The target is an acyl carrier protein from Actinomycetes.

Target sequence: MRTDPVQAPTPTTPPTERDPIAVSATSSPQQNTTEIETGLLAFLESRVKVPVDPETDLFASGAVTSLFSLELVVHVETAYGVAVGGADLTLDNFRTVRAMTALVGRLRADTTGGTDA

Starting nanobody, numbered sequentially rather than by an antibody scheme: QVQLQESGGGLVQAGGSLRLSCAASGYIDEDTDMGWYRQAPGKEREFVAAIFRGNRTMYADSVKGRFTISRDNAKNTVYLQMNSLKPEDTAVYYCAALEVTPGRRSDYWGQGTQVTVSS

Modelled complex:
Amino acid sequence: MRTDPVQAPTPTTPPTERDPIAVSATSSPQQNTTEIETGLLAFLESRVKVPVDPETDLFASGAVTSLFSLELVVHVETAYGVAVGGADLTLDNFRTVRAMTALVGRLRADTTGGTDA
Amino acid sequence: QVQLQESGGGLVQAGGSLRLSCAASGYIDEDTDMGWYRQAPGKEREFVAAIFRGNRTMYADSVKGRFTISRDNAKNTVYLQMNSLKPEDTAVYYCAALEVTPGRRSDYWGQGTQVTVSS
């Protein structure tokens, strides 16, 4: 009628933009970098004694002590379904949350091809 | 259930070398992740080196290029070859093992071996 939809050619149906988009983003086996970063920050905040942000040097700051450094590598592999090869198993790749997030992204692109989408 | 025993520590001049051994007794999976940690007086224990399944290795910045971790599964032993030692490497060195299975985490520590590097 006179309340014709403006620019209606596209939006004939979807009042569900939140849910479908959120489901697609969250159901992706690769999780976006924000989700990986947030998850790593949450994991670390329960296990370290210093404030941590994505750029905090976990080894120089003393945030990663004792057996936790082994646990950190194990956690990254198990939580994100990746295997960290010898060339990638470096302190630099585990030094910060930002570095670990980038590592997970690269490893998923290499092993799953990132084409699992 | 698993016991770790370190050996090979001692007094050495700066620039010298030592080889630490960590013998595991009891059952330990050859895929068990193992590492070396150290603690100097008045400091917290810090990561030195790790060896993971598939003989993948990781090192702290302060020791990279000077220390080498290796494993002999037939002897159930992990080694730390320490070259070009510096006074700041002086610490008690601990061997550690982490076993993680679904629903279970087991941490094992040795009793430590003293390394003293004189300047």
């Amino acid at each position: 009628m006179r309340t014709d939809p403006v620019q209606a050619p596209t939006p004939t149906t979807p009042p569900t933009e939140r849910d479908p988009i959120a489901v697609s983003a969250t159901s992706s086996p690769q999780q976006n970098t924000t989700e990986i970063e947030t998850g790593l920050l949450a994991f670390l905040e329960s296990r370290v004694k210093v404030p941590v942000d994505p750029e905090t040097d976990l080894f120089a700051s003393g945030a990663v002590t004792s057996l936790f450094s082994l646990e950190l590598v194990v956690h990254v592999e198990t939580a994100y379904g990746v295997a960290v090869g010898g060339a990638d198993l470096t302190l630099d790749n585990f030094r910060t949350v930002r570095a670990m997030t980038a590592l997970v992204g690269r490893l998923r692109a290499d092993t799953t091809g990132g084409t699992d989408a | 259930q698993v016991q770790l025993q370190e050996s090979g520590g001692g007094l050495v001049q700066a620039g010298g070398s030592l080889r630490l051994s960590c013998a595991a007794s009891g059952y330990i999976d050859e895929d068990t992740d193992m590492g070396w940690y150290r603690q100097a007086p008045g400091k917290e224990r810090e990561f030195v080196a790790a060896i993971f399944r598939g003989n993948r290795t990781m090192y702290a910045d302060s020791v990279k290029g000077r220390f080498t971790i290796s494993r002999d599964n037939a002897k159930n032993t992990v080694y730390l070859q320490m070259n070009s030692l510096k006074p700041e490497d002086t610490a008690v060195y601990y061997c550690a093992a982490l076993e993680v299975t679904p629903g279970r985490r087991s941490d094992y520590w040795g009793q430590g071996t003293q390394v003293t590097v004189s300047s």

No experimental measurements are involved, and all structures and outcomes are computational predictions.

The first design makes the edit F52->V in the nanobody's CDR2 and ranks far worse than the starting sequence. F52 lies against the target's hydrophobic L70, V73 and L89, whereas with valine the complex cannot be modelled reliably. Valine is probably too short to cover that patch. The starting sequence remains the template, the best design so far and the one each new edit is made on.

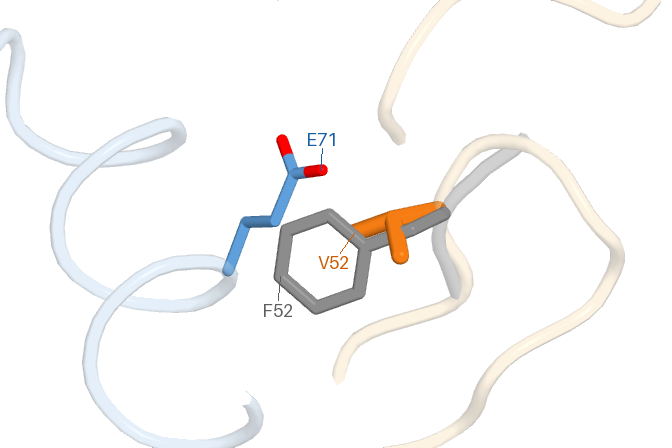
F52->V near target E71, with the old binder laid onto the new pose, the old side chain gray, the new one orange and the target blue. The close-ups each come from a single predicted structure, whose polar contacts are dashed; the text counts only contacts that most of the models share.

With R53->K, also in CDR2, the ranking is essentially unchanged. Neither side chain keeps a steady contact with the target, and both are positive, so the interface likely sees little difference. The template keeps R53.

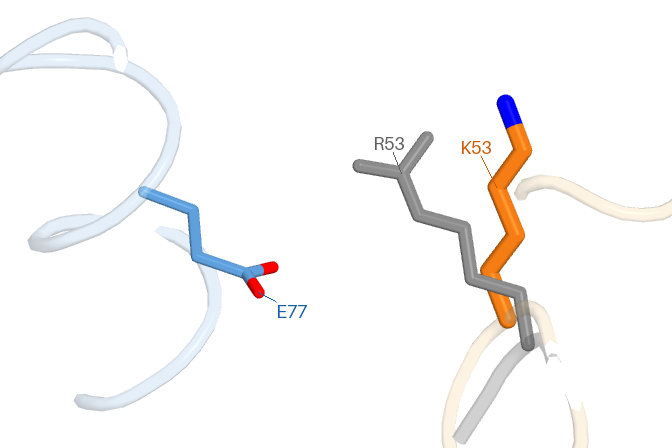
R53->K, shown with target E77.

R56->F in CDR2 ranks worse. The arginine forms a salt bridge with target E77, hydrogen-bonds to the backbone of V84 and rests against G85 and G86. A phenyl ring can supply neither polar interaction, which may explain the drop, though the edited binder's placement is too uncertain to read new contacts from.

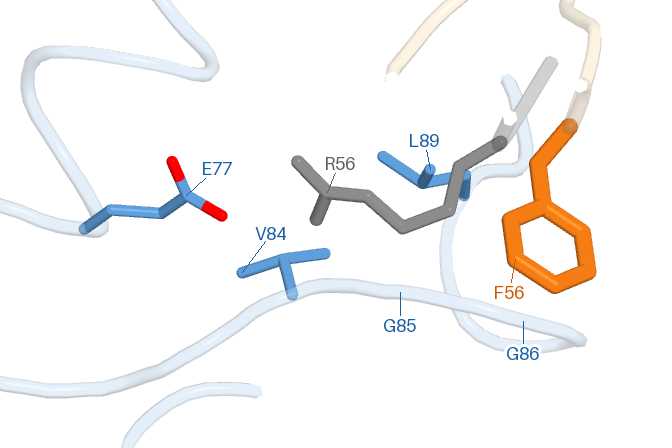
R56->F with target E77, V84, G85, G86 and L89.

A design carrying V100->L in CDR3 ranks better. Valine only grazes target V74, while leucine settles against it, and binder A96 gains a contact with target L67. The longer hydrophobic side chain appears to close a small gap to the target helix. This design becomes the template.

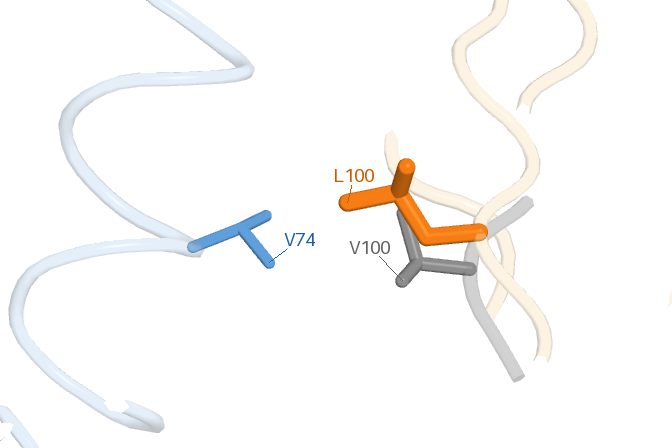
V100->L beside target V74.

R105->K in CDR3 ranks far worse than the template. The arginine lies along target E71 and forms a salt bridge with it, despite the like charge of target R47 nearby. Lysine keeps the positive charge but yields no dependable model of the complex, suggesting that arginine's reach or its broad hydrogen-bonding head also matters.

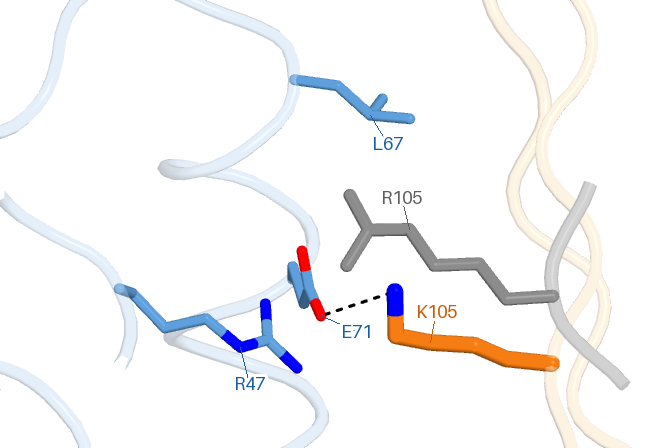
R105->K with target R47, L67 and E71.

The CDR2 edit T57->Y gives a design that ranks worse. Threonine and tyrosine both merely brush target L89, so the larger ring adds no evident interaction. The contacts do not explain the loss, and T57 stays.

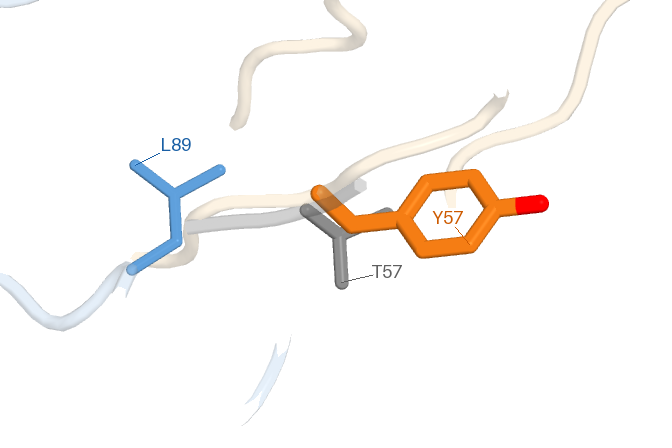
T57->Y near target L89.

At the base of CDR3, A96->L ranks far worse. Leucine touches target L67 just as alanine does, and binder Y37 and A50 even gain contacts with target L70. Crowding by the larger side chain is possible, but the contacts themselves do not account for the result. Added contact alone is no guarantee of a better design.

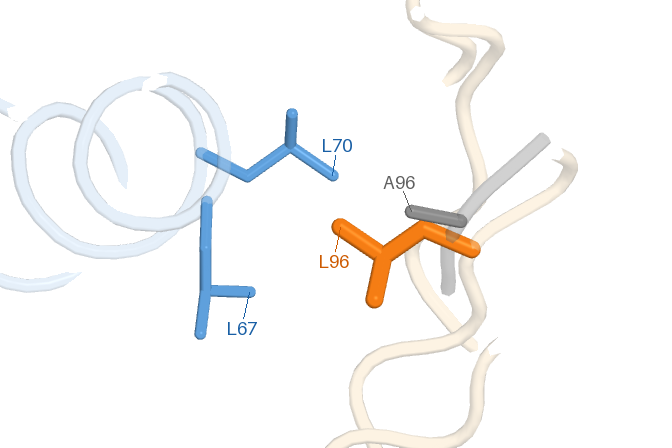
A96->L with target L67 and L70.

Back in CDR2, the design with F52->M ranks worse. Methionine reaches the same target residues as phenylalanine: L70, V73 and L89. Since the partners are unchanged, the difference may lie in how they are covered, with a flat, rigid ring fitting the patch more closely than a flexible chain.

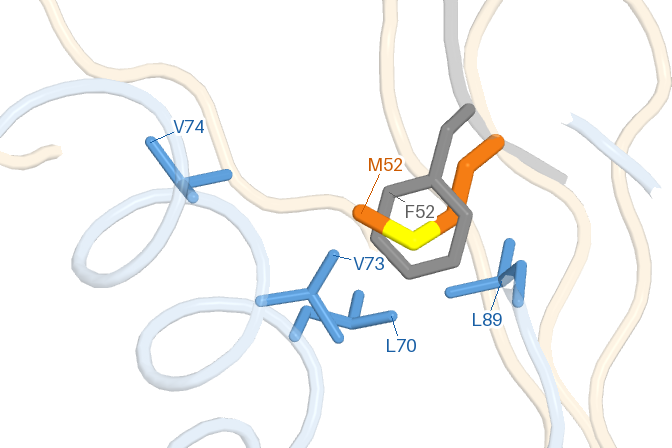
F52->M among target L70, V73, V74 and L89.

D33->V in CDR1 ranks better. Aspartate sits at the fringe of target L70 and V74, while valine makes a full contact with L70. Replacing a charge beside these nonpolar residues with a small hydrophobic group plausibly suits the surface. The neighbours adjust too: binder F47 and A50 now meet target L70, and binder F52 trades L70 for V74. Binder F47 loses target S69, and binder W109 loses target S66. The template now carries V33 and L100.

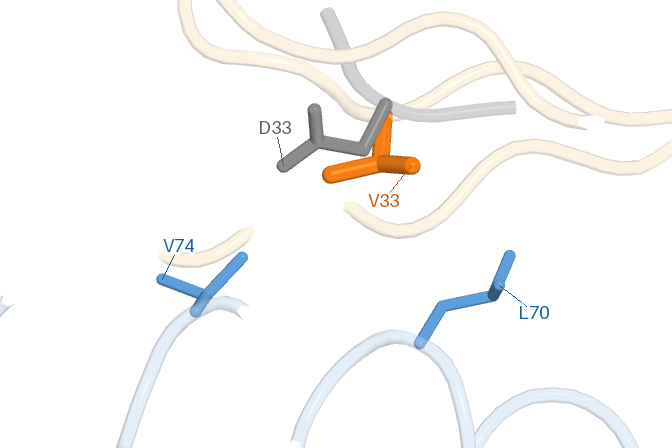
D33->V with target L70 and V74.

Lengthening an acidic side chain in CDR3, D107->E, produces a design that ranks better. Both residues lean on target L67, and framework W109 regains its contact with target S66. No salt bridge appears, so the benefit may come from the extra methylene, which could let the chain lie along L67 with its charge farther out toward solvent. E107 joins the template.

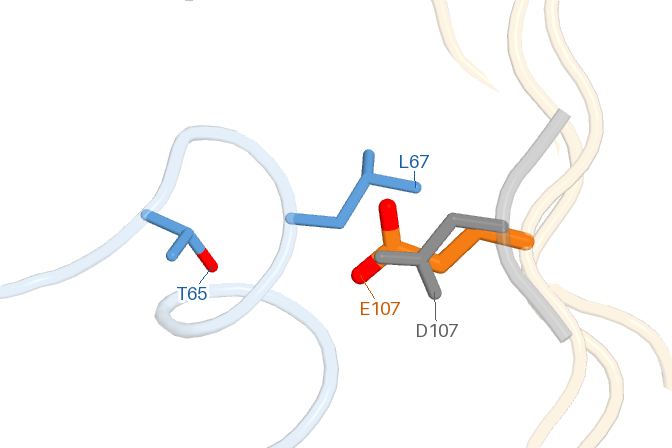
D107->E with target T65 and L67.

F52->I in CDR2 ranks worse. In the current template, phenylalanine spans target V73, V74 and L89, and isoleucine retains only L89. It is still hydrophobic, but its compact, branched shape seems unable to bridge across to the helix.

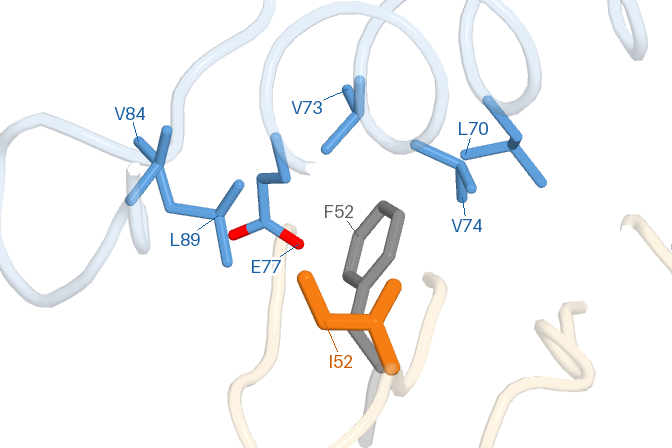
F52->I with target L70, V73, V74, E77, V84 and L89.

With F52->Y at the same position, the design ranks far worse. Tyrosine keeps target V74 and hydrogen-bonds to E77, but gives up V73 and L89, and the binder shifts on the target. Binder V33 picks up target V74, while binder M58 loses target T90 and L91, and framework F47 also loses L91. Accommodating the hydroxyl apparently costs more in packing than the hydrogen bond returns.

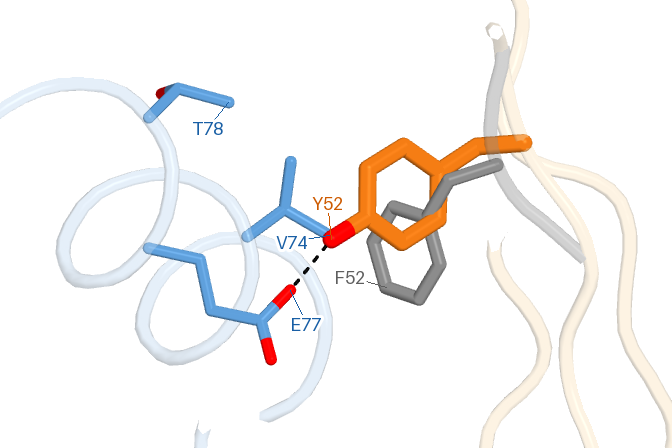
F52->Y with target V74, E77 and T78, the old binder overlaid on the new pose.

The CDR3 edit L98->F ranks far worse. Leucine fits against target L70 and E71, whereas phenylalanine meets L67 instead. Binder A96 loses its own contact with L67, and binder W109 loses target S66. The ring seems to abandon a useful site and disturb its neighbours.

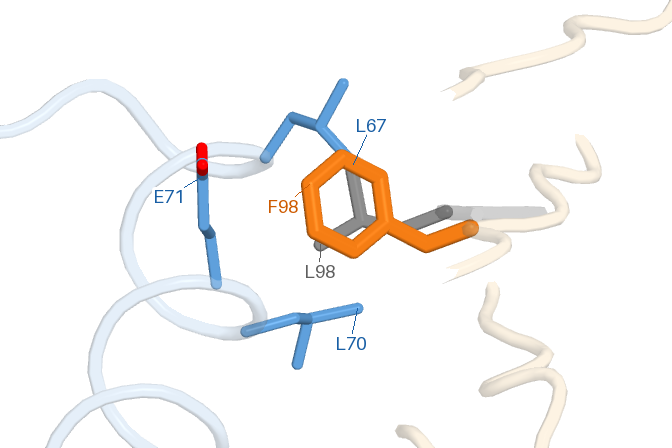
L98->F with target L67, L70 and E71.

A smaller residue there, L98->V, ranks worse than the template. Valine also exchanges target L70 and E71 for L67, with the same losses at binder A96 and W109, and binder F47 comes away from target L70. As both a larger and a smaller hydrophobic residue fall behind, leucine's particular shape probably matters.

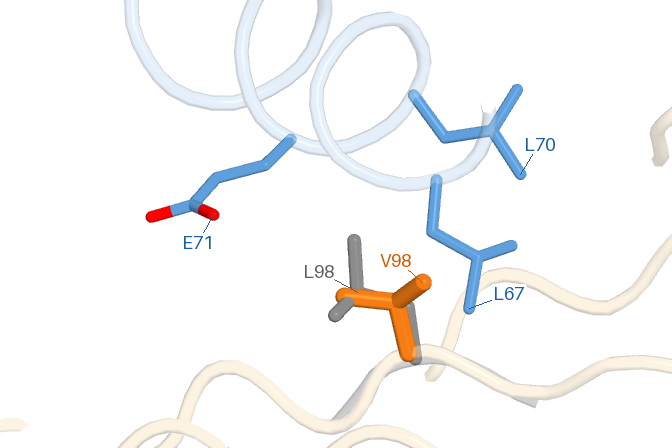
L98->V beside target L67, L70 and E71.

R105->Y in CDR3 gives a design that ranks far worse. Tyrosine still rests on target E71, but the salt bridge is gone. Together with the lysine result, this suggests that the position needs both arginine's charge and its geometry.

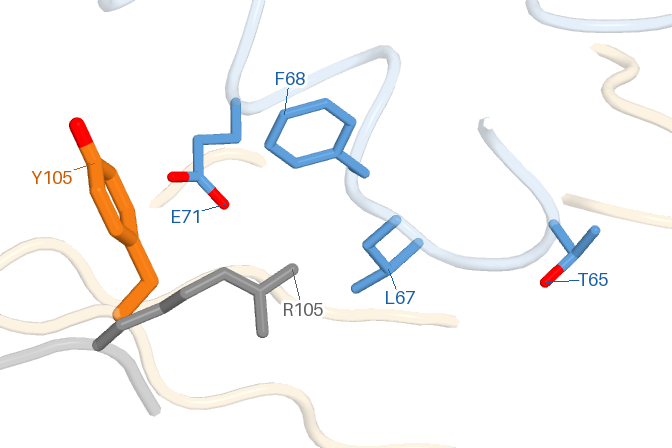
R105->Y with target T65, L67, F68 and E71.

Made on the current template, the CDR2 edit F52->V ranks far worse. Phenylalanine's coverage of target V73, V74 and L89 shrinks to a glancing touch on L89. The edits adopted elsewhere evidently do not make up for so short a side chain here.

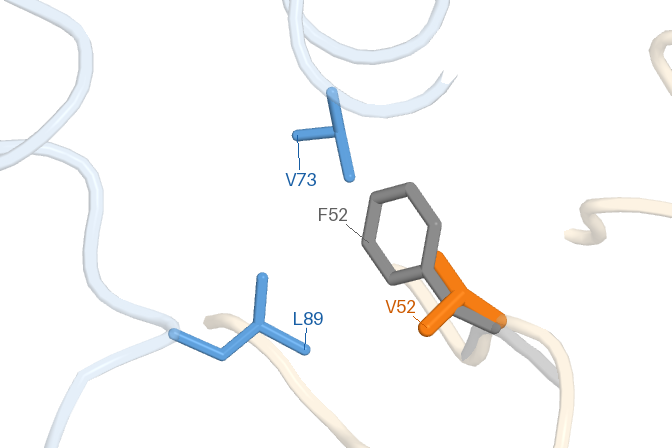
F52->V with target V73 and L89, the old binder superimposed on the new pose.

The best design overall carries D33->V, V100->L and D107->E. It ranks far better than the starting nanobody, and its interface is predicted with confidence.

Final sequence: QVQLQESGGGLVQAGGSLRLSCAASGYIDEDTVMGWYRQAPGKEREFVAAIFRGNRTMYADSVKGRFTISRDNAKNTVYLQMNSLKPEDTAVYYCAALELTPGRRSEYWGQGTQVTVSS

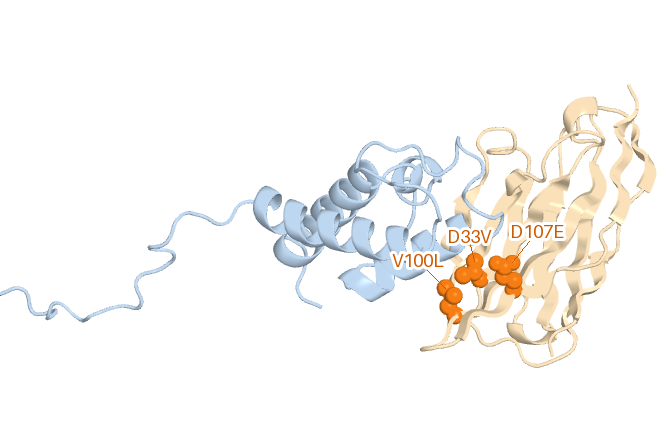
The whole final complex, with the target pale blue, the binder pale orange and the side chains that differ from the start as orange spheres.

The predictions favor a binder that closely covers the target's hydrophobic L67, L70, V73, V74 and L89 and pairs arginines with the neighbouring glutamates. On the binder, that means phenylalanine at 52 across target V73, V74 and L89, and leucine at 98 against target L70 and E71. Binder R105 forms the salt bridge to target E71, and binder R56 engages target E77 and the V84 backbone.

Around these positions, modest changes in fit are favored: valine at 33 for target L70, leucine at 100 to reach target V74, and glutamate at 107 along target L67, with position 96 left as a small alanine. Binder Y37, F47, A50, M58 and W109 also line the modelled interface, though no edit tests their preferences.

The edits to avoid are aliphatic or hydroxyl-bearing replacements for F52, phenylalanine or valine at 98, added bulk such as tyrosine at 57 or leucine at 96, and aromatic rings in place of the salt-bridging arginines. Keeping the general chemical class is not always enough, since even lysine at 105 is predicted to be a poor substitute for arginine.